# Fitting a minibinder to a DUF985 protein

The surface this binder covers is a patchwork of strands and loops, where a proline, a leucine and several aromatic rings lie among charged side chains and exposed backbone. It belongs to a DUF985 domain-containing protein from Rhodobacterales, and the 74-residue minibinder meets it mainly with its first two helices.

Target sequence: MMQDMNAQEIIETLQLERHPEGGWYRQTWVEDTVDAASGGNAGRSAPRRPSGTCIYFLLGAGEQSHWHRVDATEIWLYHAGAPLVLSLAATDQGPATDHLLTPNLREGRPQLIVPKDHWQAARSTGDWTLVSCTVSPGFDFSGFTLATEGFDIPRA

Starting binder: LPTPEDFTPEEREANREIALRVLKQGVALYRSDGGEGLRIFARAAIRQFRENRGMSRAELLELLAEAKREVAKQ

Co-folded model of the target and the binder:
Amino acid sequence: MMQDMNAQEIIETLQLERHPEGGWYRQTWVEDTVDAASGGNAGRSAPRRPSGTCIYFLLGAGEQSHWHRVDATEIWLYHAGAPLVLSLAATDQGPATDHLLTPNLREGRPQLIVPKDHWQAARSTGDWTLVSCTVSPGFDFSGFTLATEGFDIPRA
Amino acid sequence: LPTPEDFTPEEREANREIALRVLKQGVALYRSDGGEGLRIFARAAIRQFRENRGMSRAELLELLAEAKREVAKQ
Repeated sequence: MMQDMNAQEIIETLQLERHPEGGWYRQTWVEDTVDAASGGNAGRSAPRRPSGTCIYFLLGAGEQSHWHRVDATEIWLYHAGAPLVLSLAATDQGPATDHLLTPNLREGRPQLIVPKDHWQAARSTGDWTLVSCTVSPGFDFSGFTLATEGFDIPRA
Repeated sequence: LPTPEDFTPEEREANREIALRVLKQGVALYRSDGGEGLRIFARAAIRQFRENRGMSRAELLELLAEAKREVAKQ
């Protein structure tokens, strides 16, 4: 059963790689923009952005998804492991609020939505948490901002 | 996998600017961790820019060096 696996076994089985924001991931789906030609973005209007993306994402003990912001809506979907704390803030002035990603409906939700342009950070509450993350429109570094060392957002 | 030829000159310049910005953020984030965090970040970021934007490893390593210099001035 997956709950009997450790983080390294999951990483190997799912072929996860290190993510620049922290943790481990693999992109499992990208929906390319369909145009009359692949050059529909040739300096006119549309960027080369997918219409949607999905990844596996794993956070182990002591790992975190560092504060970051994406210019598209992101959905976190719980799969297995310990509950995960997802911290959200509309601006870097706060307040930041913590939300528990968990299958236990008395304590949290197995699905959490990060609105476009909101700051987000995450940590597992145990040895590991495995989730999927979707981004619509699809993830692109042009819309990504990663916080610097010492950055934190005041809590409510 | 994309190559530089898959991008216009304007897109290649924008890709370089985006890569430099992201690398600077990682350098600043991992400034104090003794280098391992930055090495992990840089490897992951370089892989993504190679795979998604067709940039060469040599170009990305040059941008990483530039990012380090720029963050050191702050």

All structures here are computer models, and every effect on binding is a prediction that no experiment has checked. Each mutant is made from the best design so far and compared with it.

## Helix 2 and the target's strands

Q: Binder Phe41 rests against target Pro20 and Leu146. What does F41V do?

A: It scores level with the starting design and is not kept. Valine reaches Pro20 but not Leu146, and binder Tyr30 shifts its hydrogen bond from target His66 to the Pro20 backbone. Such rearrangements may offset the smaller side chain.

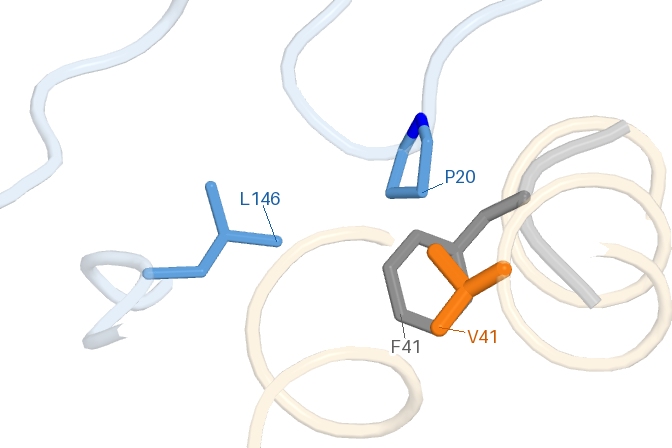
F41V beside target Pro20 and Leu146, with the old side chain gray, the new one orange and target residues blue. In every panel, a dashed line is a polar contact in that particular model; the discussion ignores those that don't recur across predictions.

Q: Binder Arg47 forms a salt bridge with target Glu17. How does R47H fare?

A: The prediction hardly moves, so arginine stays. Histidine hydrogen-bonds to Glu17, which may be a fair substitute for the charge pair.

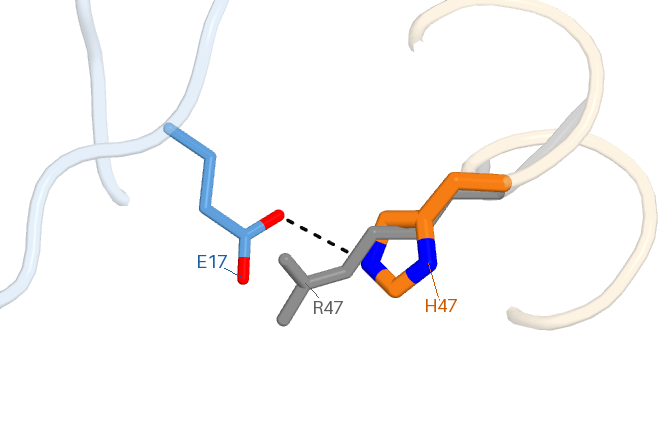
R47H beside target Glu17.

## The leading loop and helix 1

Q: Binder Asp6, in the loop before helix 1, has no lasting contact with the target. What comes of D6W?

A: It is a tie, and the change is dropped. Tryptophan only grazes target Arg44 and Ser45, probably burying too little surface to matter, while hydrogen bonds elsewhere are both made and lost.

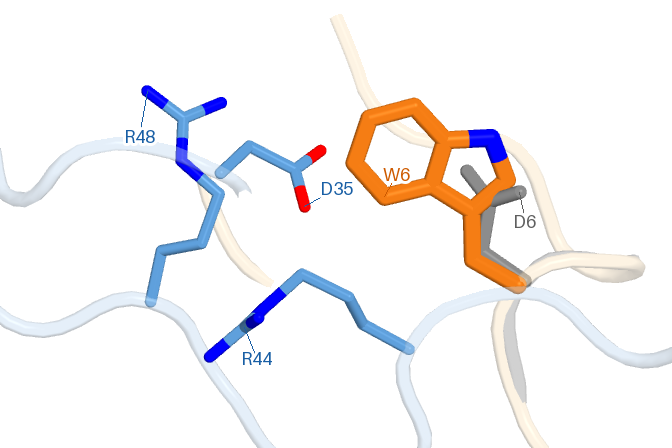
D6W, with the old binder laid onto the new pose, near target Asp35, Arg44 and Arg48.

Q: On helix 1, binder Val22 touches target Phe141. What happens with V22I?

A: This mutant scores above the start and becomes the best design so far. Isoleucine keeps Phe141 and also reaches target Phe144. Its extra carbon likely fills space beside the two rings, where a nonpolar side chain is at home.

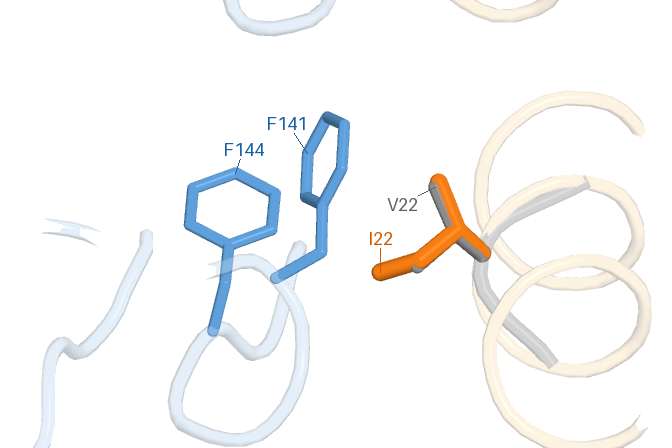
V22I beside target Phe141 and Phe144.

Q: In the leading loop, binder Phe7 now lies against target Arg48. What is the effect of F7E?

A: There is no predicted gain or loss, and Phe7 remains. Glutamate could in principle pair with arginine but finds no stable partner, suggesting that the ring's contact contributes little here.

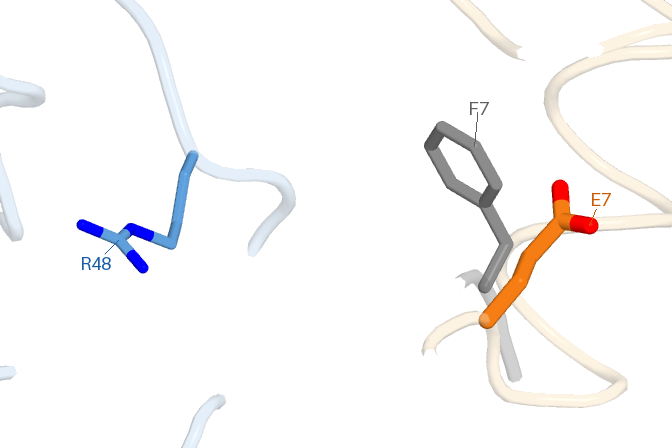
F7E near target Arg48.

## Across both helices

Q: Binder Leu29 touches target His66, Leu146 and Thr148, and binder Tyr30 hydrogen-bonds to His66. On helix 2, Gln48 meets target Pro20 and Phe141 and hydrogen-bonds to target Tyr25. What do L29M, Y30F and Q48W do together?

A: They bring a predicted gain, and all three are carried forward. Met29 keeps the same neighbors, Phe30 stays against His66 without the hydrogen bond, and Trp48 leaves Pro20 and Tyr25 to lie on target Asp140 and Phe141. Elsewhere, binder Phe7 reaches target Pro47, binder Phe41 reaches target Phe144, and binder Glu36 pairs with target Arg18, though helix 1 sheds some contacts. Better nonpolar burial is a plausible reason, but no single change can claim the credit.

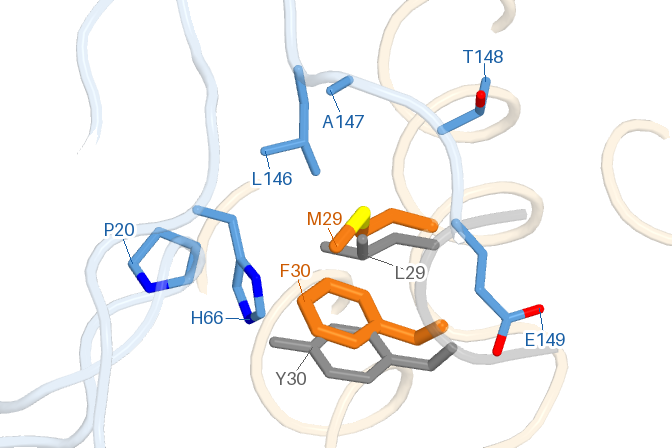
L29M and Y30F among target Pro20, His66, Leu146 and Thr148.

Q: Binder Asp6 brushes target Ala46, binder Glu36 pairs with target Arg18, and binder Ala44 sits on target Pro20. Where do D6L, E36M and A44Q lead?

A: The mutant scores even with the best design so far and is set aside. Leu6 meets target Ser45 and Ala46, and Gln44 hydrogen-bonds to target Glu17, Tyr25 and the Arg18 backbone, but Met36 gives up the salt bridge. These effects may cancel.

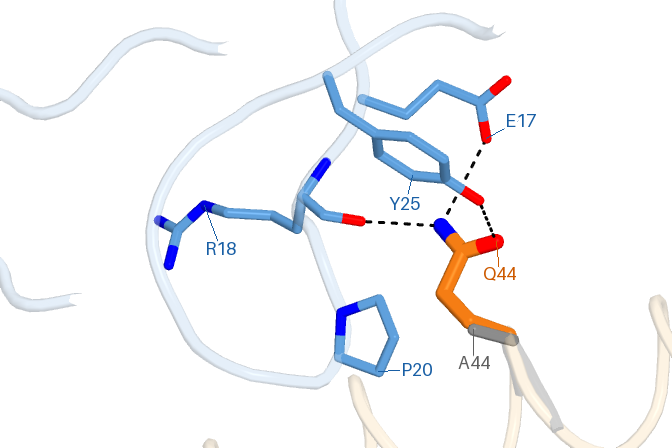
A44Q among target Glu17, Arg18, Pro20 and Tyr25.

Q: On helix 1, binder Gln25 lies against target Thr145 and hydrogen-bonds to the backbone of target Leu146. How does Q25E compare?

A: It comes out about equal, so glutamine is retained. Glutamate makes the same contacts, probably because both side chains have the same reach and can accept a hydrogen bond.

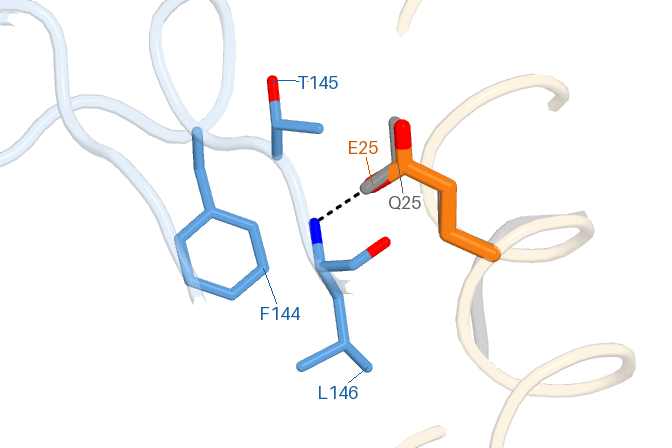
Q25E beside target Phe144, Thr145 and Leu146.

## The central patch and its surroundings

Q: Binder Lys73, on helix 3, has no regular partner on the target. What about K73R?

A: The result is neutral, and lysine stays. Arginine does not engage the target either, which likely explains the tie.

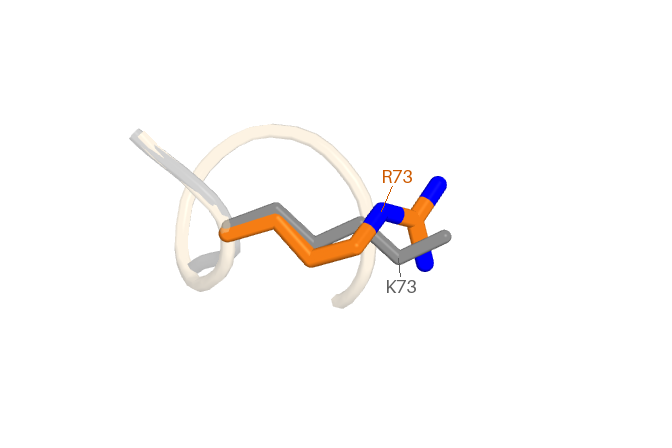
K73R, with no target residue close enough to draw.

Q: Binder Arg21 hydrogen-bonds to the target backbone at Ser142 and Phe144, binder Gly26 skims target Leu146, and binder Trp48 covers target Asp140 and Phe141. What follows from R21W, G26V and W48F?

A: A large predicted loss rules this mutant out. The binder cannot be placed reliably, so there are no new contacts to interpret. Tryptophan probably cannot reproduce arginine's backbone bonds, and valine may crowd helix 1 against the target, but the causes cannot be separated.

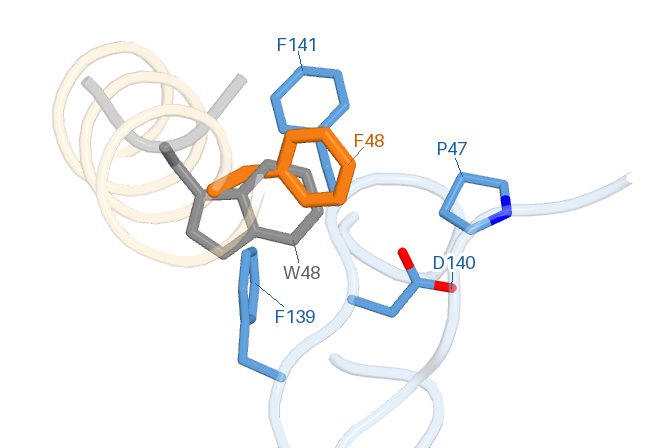
W48F near target Pro47, Phe139, Asp140 and Phe141.

Q: Binder Pro2 touches target Pro47, while binder Gln25 and Gly26 face the target strand carrying Thr145 and Leu146. How do P2I, Q25M and G26N turn out?

A: They score far below the best design so far and are discarded. The binder's position is again uncertain. Methionine lacks glutamine's hydrogen-bonding amide, and asparagine may not fit where glycine does, though the loop change could also contribute.

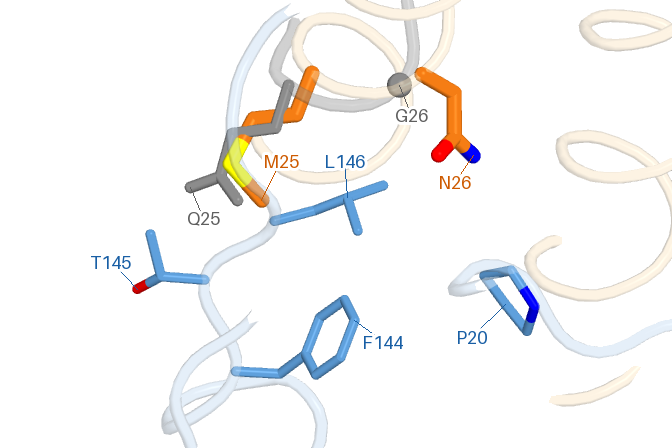
Q25M and G26N near target Pro20, Phe144, Thr145 and Leu146.

Q: Binder Leu23 lies on helix 1 without consistently touching the target. What does L23F do?

A: It makes no appreciable difference and is not adopted. Binder Trp48 picks up target Phe139, but Phe23 itself stays out of the interface, likely leaving its ring little to offer.

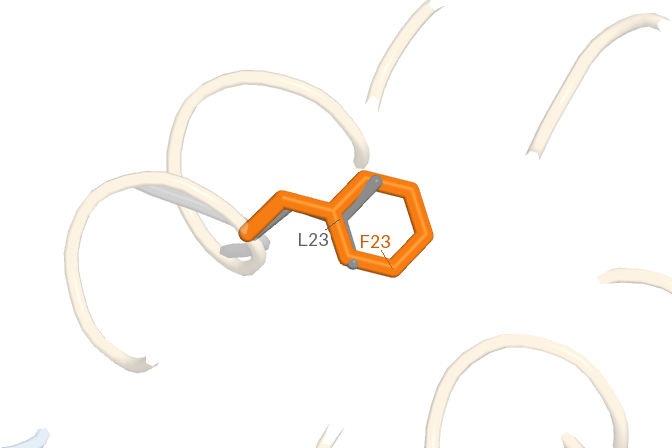
L23F, with no target residue close enough to draw.

Q: Binder Gly26 is just within reach of target Leu146, binder Phe41 contacts target Pro20, Phe144 and Leu146, and binder Trp48 lies on target Asp140 and Phe141. What happens with G26V, F41W and W48K?

A: The predicted loss is large, and none is kept. Val26 still only brushes Leu146. Trp41 keeps Pro20 but trades Phe144 and Leu146 for target Glu21, Gly22 and His66, while Lys48 lies on target Tyr25 and Phe141. The salt bridge to target Arg18 also disappears. Extra bulk and a charge beside aromatic rings may both disturb the fit. Like the earlier large losses, this one replaces Gly26, which makes that position a suspect without isolating it.

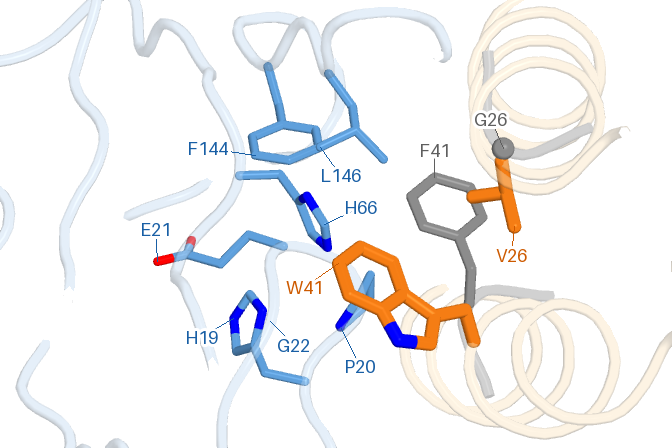
F41W and G26V among target Pro20, Glu21, Gly22, His66, Phe144 and Leu146.

## The polar rim and beyond

Q: Binder Gln25 bonds to the target's Leu146 backbone, binder Arg47 to target Glu17 and Tyr25, and binder Trp48 rests on target Asp140 and Phe141. How do Q25E, R47K and W48F fare?

A: The mutant scores below the best design so far and is dropped. Glu25 and Phe48 preserve their positions' contacts, but Lys47 loses both partners. Since Q25E alone is neutral, the likelier causes are those lost bonds, the smaller ring at 48, or both.

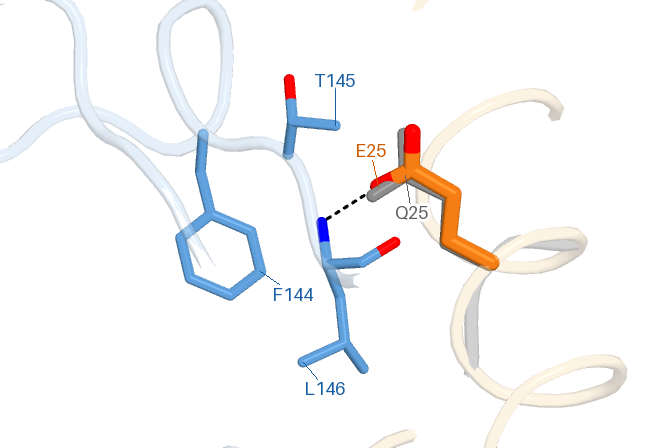
Q25E alongside target Phe144, Thr145 and Leu146.

Q: Binder Phe7 touches target Ala46 and Pro47, binder Ser32 hydrogen-bonds to target Glu149 from the loop after helix 1, and binder Arg47 holds target Glu17 and Tyr25. What comes of F7V, S32K and R47H?

A: Together they give a predicted loss and are left behind. Val7 and His47 disengage, Lys32 touches Glu149 without hydrogen bonding, and binder Ala28 loses its backbone bond to that residue. The missing Glu149 bonds may matter, but so may position 47: when R47H ties in the starting design, histidine still holds Glu17.

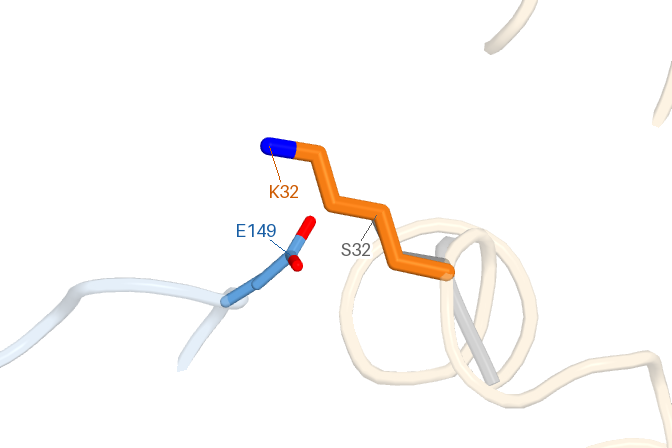
S32K beside target Glu149.

Q: Binder Glu13, early in helix 1, makes no sustained target contact. What is the effect of E13A?

A: It scores about the same, and glutamate remains. Alanine suits a helix but is also clear of the target, so it probably leaves the interface alone.

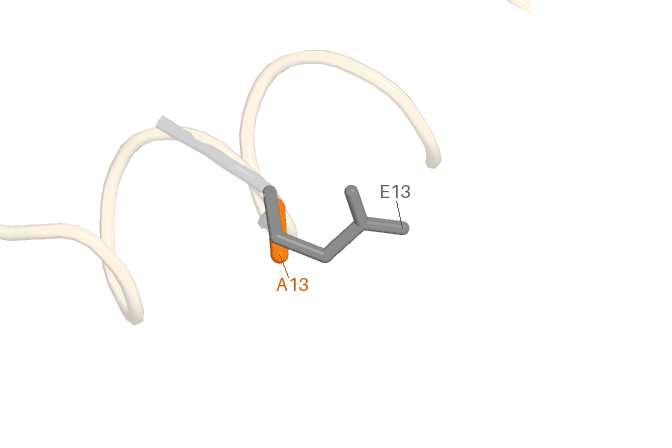
E13A, with no target residue close enough to draw.

## The whole interface

The best design overall carries V22I, L29M, Y30F and Q48W. It scores far above the start, and its interface is predicted with confidence.

Final binder: LPTPEDFTPEEREANREIALRILKQGVAMFRSDGGEGLRIFARAAIRWFRENRGMSRAELLELLAEAKREVAKQ

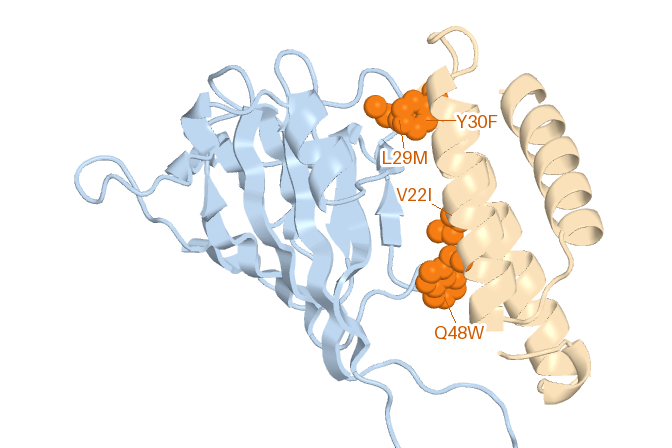
The final complex, with the target pale blue, the binder pale orange and side chains that differ from the start as orange spheres.

The predictions favor nonpolar cover for target Pro20, Phe141, Phe144 and Leu146, supplied by binder Ile22, Met29, Phe41, Trp48 and Phe49, with binder Phe30 against target His66. Isoleucine at 22 is the only gain traced to one change, while Met29, Phe30 and Trp48 are supported as a set.

Around that center, the favored design keeps polar anchors. Binder Arg21 and Gln25 bond to the target backbone, with glutamate serving equally at 25. Binder Ser32 holds target Glu149, and binder Arg47 and Arg53 pair with target Glu17 and Asp140, respectively.

The models disfavor combinations that detach binder position 47 from its partners, and especially those that replace binder Gly26 along with other interface residues, so arginine and glycine are the cautious choices there. Single changes at binder positions 6, 7, 13, 23 and 73 leave predicted binding about where it is.